Side-chain replacements in a minibinder against an actinomycete efflux protein

The target is a transmembrane efflux protein from Actinomycetes, possibly a single domain of it.

Target sequence: MLRGTVRARGGRPVEDARVTLLDAAGNVVDSLTTEADGSFRFVDLSSGEYTVIAAGYPPVATVLQVAGGGRTERDLLLGHED

Starting binder: SPIRALEAIQAEIETAPLDEREREKLRRAARQFEEMARRERSEARPQDPVDDLMAAFRAILRSSQ

Predicted starting complex, target first:
Amino acid sequence: MLRGTVRARGGRPVEDARVTLLDAAGNVVDSLTTEADGSFRFVDLSSGEYTVIAAGYPPVATVLQVAGGGRTERDLLLGHED
Amino acid sequence: SPIRALEAIQAEIETAPLDEREREKLRRAARQFEEMARRERSEARPQDPVDDLMAAFRAILRSSQ
């Protein structure tokens, strides 16, 4: 499972932000919108490398590793440049 | 046009300092974002496939450094 929160600059959680998940091969494996508290969850993931993209002005993305059967937690900061 | 913007990013993917695994990952992602852009007709959509692909590109490029 991969879960986290989308936050704006200043730390406020962002509701209804589109979050898109790419696998290590570049496939879009899932897409959802954040809850009222800014939270998102992707379940039933194979272990491996993923890229998480959160919509914003500009959108933000990060590459991370997901352990098999484990939990991976990530906070995405909306509106920051890489 | 979002399609033209996606094509420009695809061209940048071919010249960026990426290894071949990362380049192929971005090629595949770009094709999927392009298909999403072609299927979607509404300008009210809250997310732009172009901006999403650029964010993924920057993240992968950063991770390869």

All structures and outcomes below are computed predictions, untested by experiment.

1. The change of A to N at position 59 seems to hurt predicted binding badly. The binder's A59, in helix 3, rests against target A61 and T62, whereas the mutant cannot be placed reliably. A larger, polar side chain may fit poorly in this setting. The starting design remains the parent.

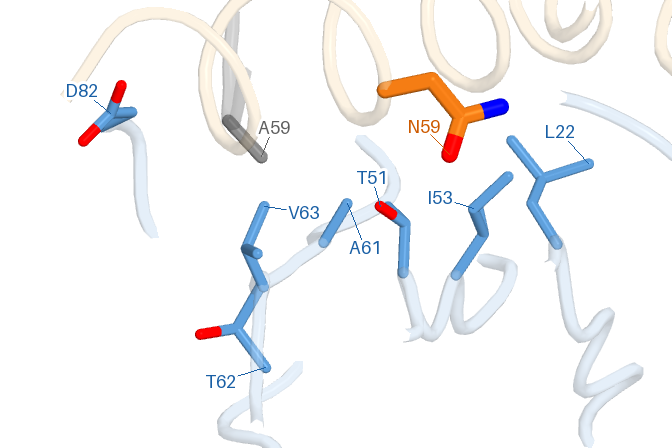
A to N at position 59 near target A61 and T62, overlaid on the parent's pose, with the old side chain gray, the new one orange and target residues blue. The close-ups each come from a single predicted structure, whose polar contacts are dashed; the discussion ignores those that don't recur across predictions.

2. Consider S to A at position 64. Predicted affinity falls relative to the parent, which is kept. Neither side chain makes lasting contact with the target, so the contacts leave the loss unexplained.

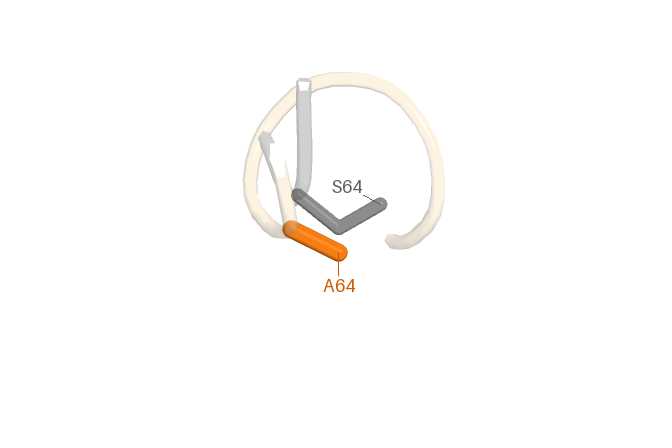
S to A at position 64, with no target residue near enough to draw.

3. There is reason to expect that A to F at position 56, A to N at position 59 and S to R at position 63 together make binding much stronger. In place of alanine's contact with target I53, F56 reaches target L22, G26 and T51, plausibly covering more nonpolar surface. N59 hydrogen-bonds to the backbone of target A61, and R63 lies against target V63 as serine did. The binder's R21 loses its salt bridge to target E49. No replacement can be credited alone, though N59 evidently depends on its context. This mutant becomes the parent.

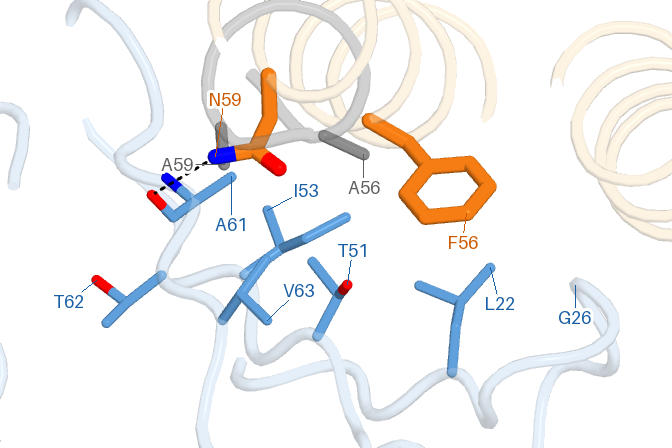
A to F at position 56 and A to N at position 59, with target L22, G26, T51, I53 and A61.

4. Given Q to V at position 32 and A to E at position 55, the mutant is expected to bind far less well than the parent and is dropped. No dependable pose emerges. Valine cannot reproduce the side-chain hydrogen bonding of Q32, which engages the target's G26–V28 loop, and glutamate brings charge to where A55 meets nonpolar target I53 and P59. Either could be responsible.

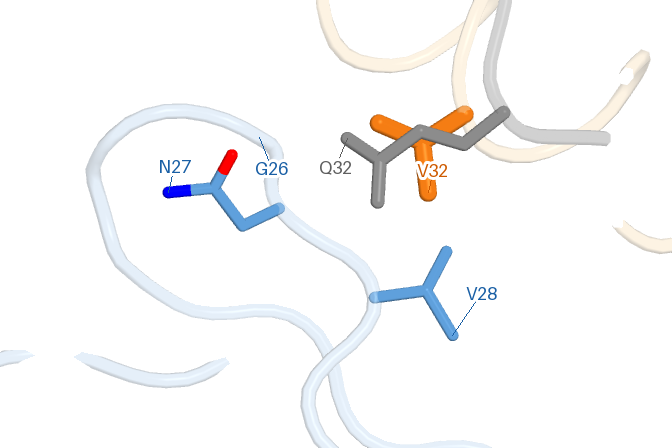
Q to V at position 32 beside target G26, N27 and V28, overlaid on the parent's pose.

5. The change of F to L at position 33 seems very damaging to predicted binding, and the parent stands. F33, in helix 2, covers target T20, L22 and V28, but with leucine the docking is uncertain. Since leucine is also nonpolar, the ring's size and flat shape probably matter.

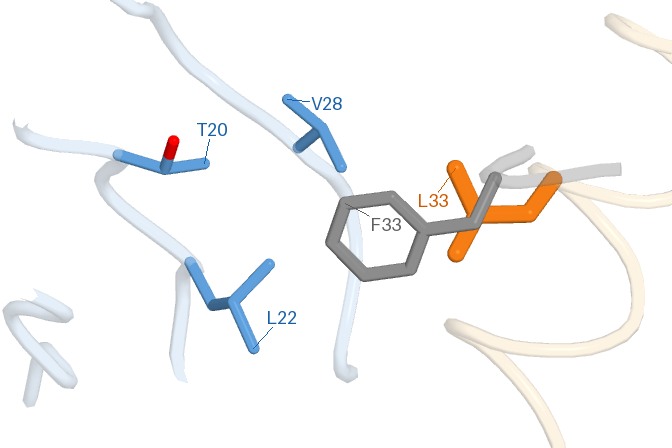
F to L at position 33, with target T20, L22 and V28.

6. Consider D to T at position 52. Predicted affinity rises, and this mutant becomes the parent. Aspartate forms a salt bridge with target R18 and a hydrogen bond with target T20; threonine instead sits against target T20 and I53. A small, uncharged side chain with a methyl group may suit this partly nonpolar strand surface better. The binder's loop residue R45 also gains contact with target D16.

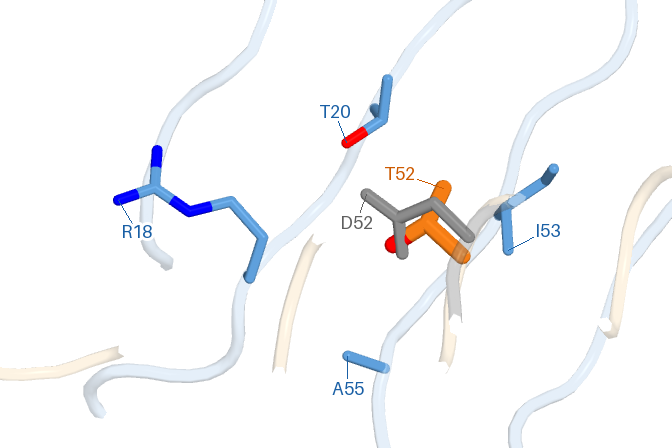
D to T at position 52, with target R18, T20 and I53.

7. There is reason to expect that K to I at position 25 with R to M at position 63 makes binding much weaker, so neither is kept. The mutant has no reliable pose. Isoleucine lacks the amine with which K25 can hydrogen-bond to the backbone of target A24, and methionine removes the charge beside target V63. Their effects cannot be separated.

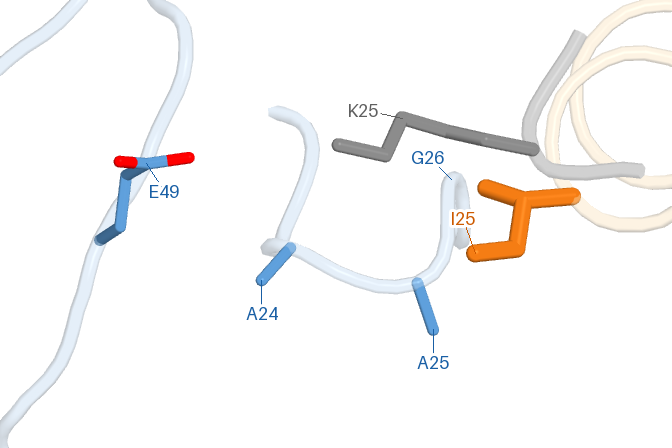
K to I at position 25 near target A24 and A25, overlaid on the parent's pose.

8. Given F to M at position 33, D to R at position 48 and D to E at position 51, predicted binding falls far short of the parent's, and the mutant is dropped. Its placement is uncertain. The ring over target L22 is gone again, and the salt bridge from D48 to target R18 gives way to potential repulsion. D51 only grazes the target in the parent.

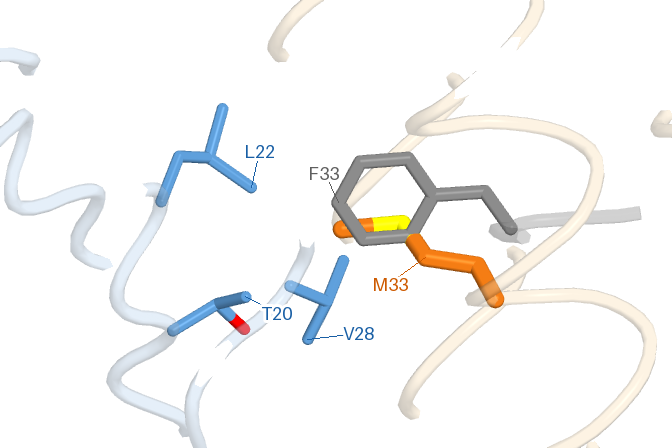
F to M at position 33, with target T20, L22 and V28.

9. The changes K to R at position 25, T to I at position 52 and A to T at position 55 seem to hurt predicted binding severely, and the parent stays. R25 keeps the hydrogen bond to target A24, I52 still meets target T20 and I53, and T55 extends from target P59 to I53, V60 and A61. Crowding is conceivable, but these contacts do not account for the loss.

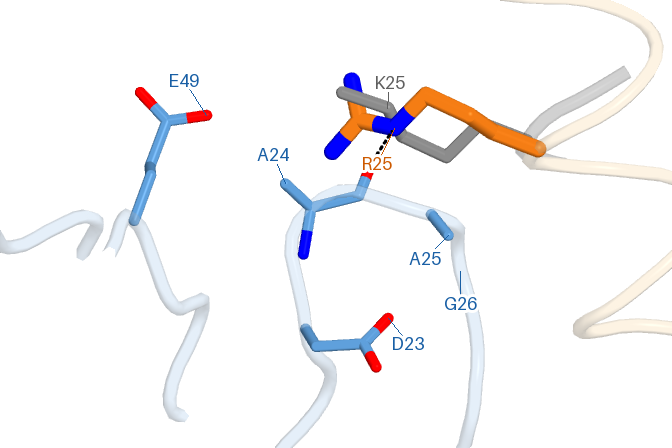
K to R at position 25, with target A24, A25 and G26.

10. Consider F to L at position 56, N to H at position 59 and R to A at position 63. Predicted affinity is lowered, and none is adopted. L56 retains target L22 and I53 but gives up G26 and T51. H59 touches target A61 and V63, while A63 no longer reaches V63. The shorter side chains may cover the strands less fully, though no single cause is isolated.

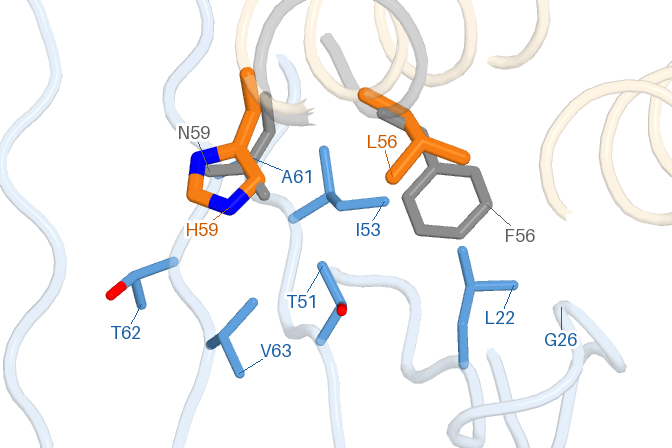
F to L at position 56 and N to H at position 59, with target L22, T51, I53, A61 and V63.

11. There is reason to expect much weaker binding from R to H at position 45, F to I at position 56 and R to Q at position 63. The mutant docks uncertainly and is set aside. It lacks the arginine that pairs with target D16, the ring that spans target L22, T51 and I53, and the long side chain against target V63. Any of these losses could contribute.

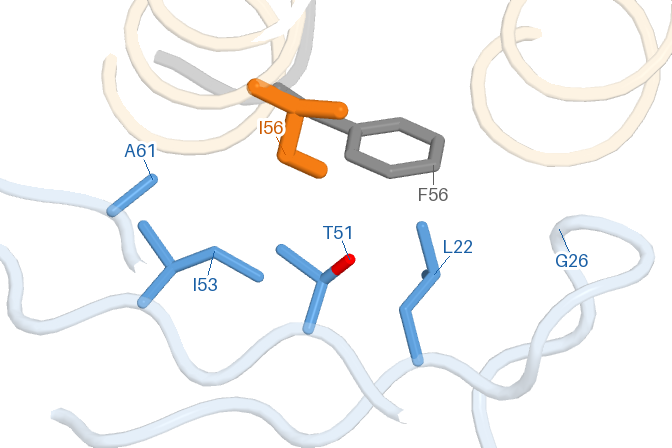
F to I at position 56, with target L22, T51 and I53.

12. Given P to A at position 49 and I to V at position 60, the mutant is expected to surpass the parent in binding, and it takes the parent's place. Neither position contacts the target consistently, before or after, and R45 loses its hydrogen bond to target D16. The gain may come from the shape or internal packing of helix 3, which the contacts cannot establish.

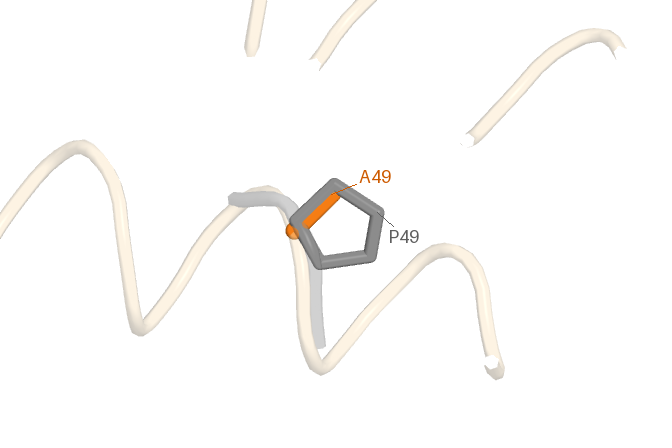
P to A at position 49, with no target residue near enough to draw.

13. The changes D to L at position 48 and T to R at position 52 seem to cost much of the predicted binding, and both are discarded. No convincing pose remains. Removing an acid beside target R18 while adding a long cation nearby may cause repulsion, and arginine may crowd target T20 and I53, where threonine fits.

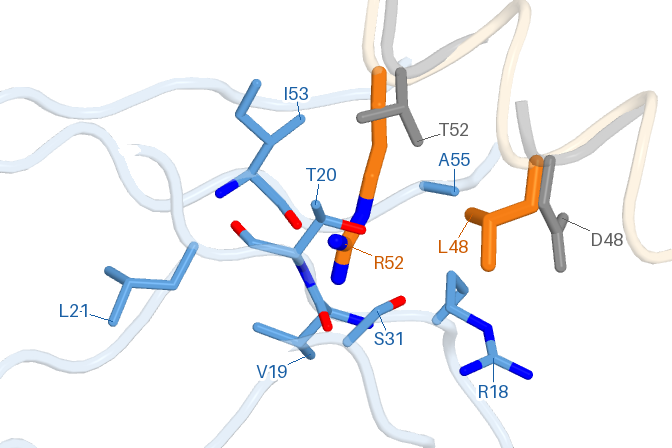
T to R at position 52 and D to L at position 48 near target R18, T20 and I53, overlaid on the parent's pose.

14. Consider R to G at position 28, E to K at position 43 and F to M at position 56. Predicted affinity drops sharply, leaving the parent in place. The mutant cannot be docked with confidence. Glycine forfeits the hydrogen bond from R28 to the backbone of target A25 and may loosen helix 2. K43 puts positive charge near target R18, and M56 removes an interface ring, so several causes are plausible.

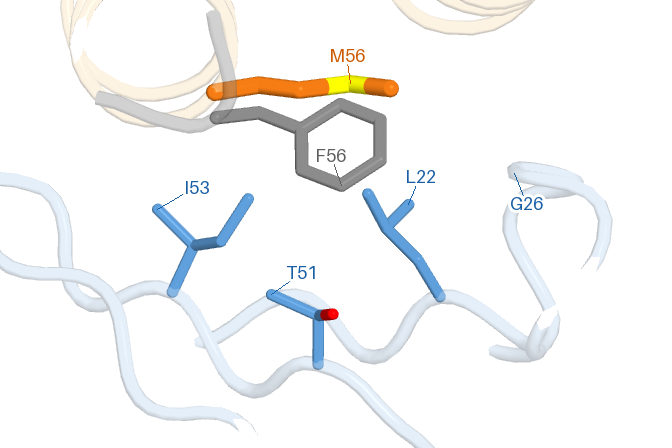
F to M at position 56, with target L22, T51 and I53.

15. There is reason to expect that R to D at position 21, A to V at position 29 and F to Y at position 33 weaken binding greatly. The pose is unresolved and the parent is retained. R21 has no persistent target contact by now. Valine adds bulk close to target L22 and G26, and tyrosine adds a hydroxyl near target T20, L22 and V28; either may fit badly.

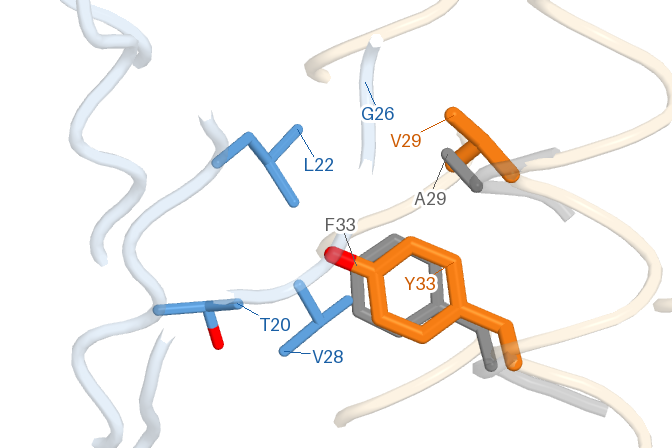
F to Y at position 33 and A to V at position 29, with target T20, L22, G26 and V28.

16. Given R to E at position 21, T to S at position 52 and F to L at position 56, the mutant is expected to bind about as well as the parent, which stays. E21 remains clear of the target, and S52 only brushes target T20 and I53. L56 keeps target L22 and I53 but loses T51, while the binder's F33 shifts toward I53. Leucine thus appears tolerable at 56 in this combination.

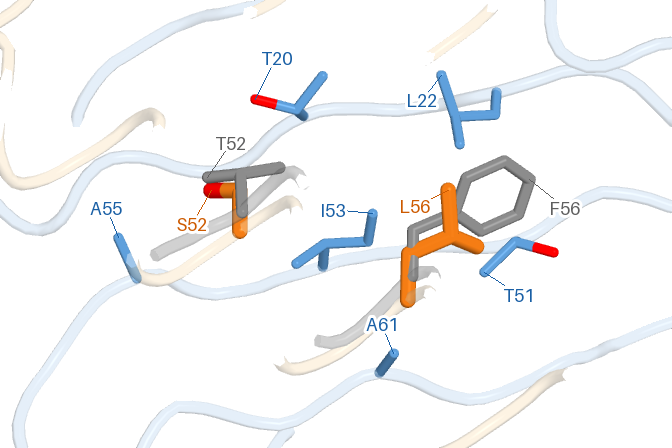
F to L at position 56 and T to S at position 52, with target T20, L22, T51 and I53.

17. The changes D to Y at position 48 and R to Q at position 63 seem to hurt predicted binding heavily, and neither is carried forward. Y48 still lies against target R18 and A55 but offers no negative charge, and Q63 makes only glancing contact with target V63. Lost charge complementarity or lost packing could explain the result.

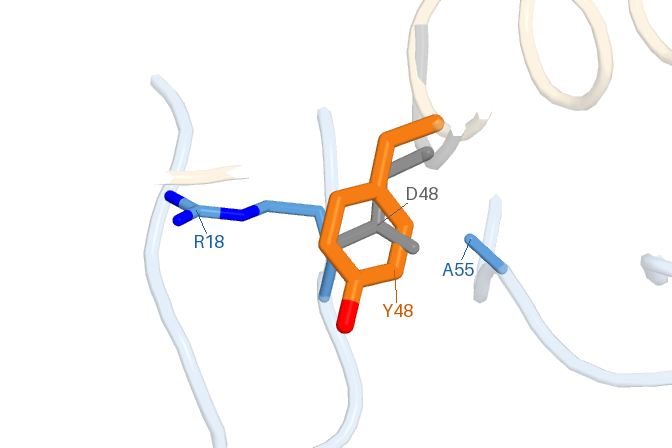
D to Y at position 48, with target R18 and A55.

18. Consider F to P at position 33, F to L at position 56 and R to Q at position 62. Predicted affinity is greatly lowered, and the parent is kept. P33 abandons target T20, L22 and V28 and probably distorts helix 2. L56 still meets target L22 and I53, and Q62 loses faint contacts with target A61 and D82. Since mutant 16 tolerates L56, proline is the likeliest cause, though it is not tested alone.

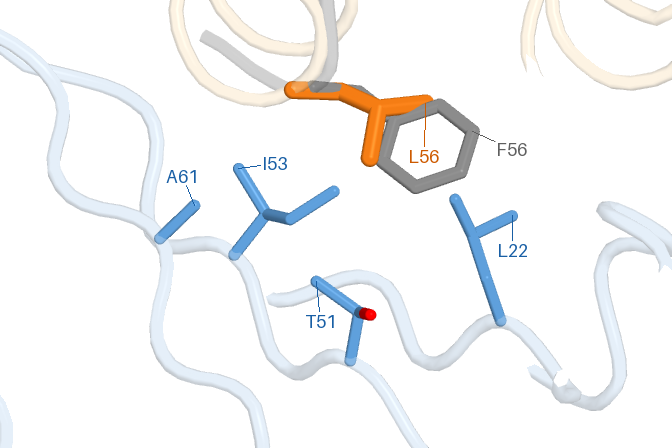
F to L at position 56, with target L22, T51 and I53.

Mutant 12 is the best design overall, with a confidently modelled interface and predicted binding far stronger than at the start. It carries A49, T52, F56, N59, V60 and R63.

Final binder: SPIRALEAIQAEIETAPLDEREREKLRRAARQFEEMARRERSEARPQDAVDTLMAFFRNVLRRSQ

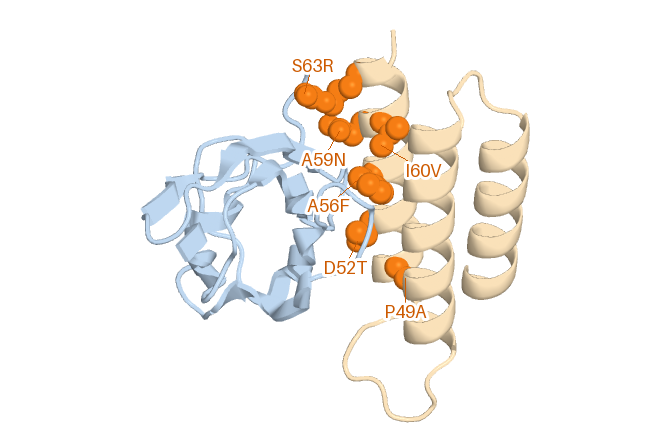
The final complex, with the target pale blue, the binder pale orange and side chains that differ from the start as orange spheres.

The predictions favor a binder that covers the target's strand surface at T20, L22, T51 and I53 with nonpolar side chains. Phenylalanine is preferred at binder position 33, where leucine alone is predicted to be very costly, and phenylalanine or, in some settings, leucine serves at 56. Position 52 suits a small, uncharged residue such as threonine. Around this center, the favored design has K25, R28 and Q32 hydrogen-bonding to the backbone of the target's A24–V28 loop, and an acidic D48 beside target R18. Along helix 3, a small A55 meets target P59, while N59 and R63 lie against target A61 and V63, with N59 favored only in combination.

The predictions discourage losing the ring at 33, removing the hydrogen-bonding side chains of helix 2, placing positive charge near target R18, and enlarging positions 29 or 55. Most of these cautions rest on mutants with several replacements, so they apply more firmly to the combinations than to any one residue.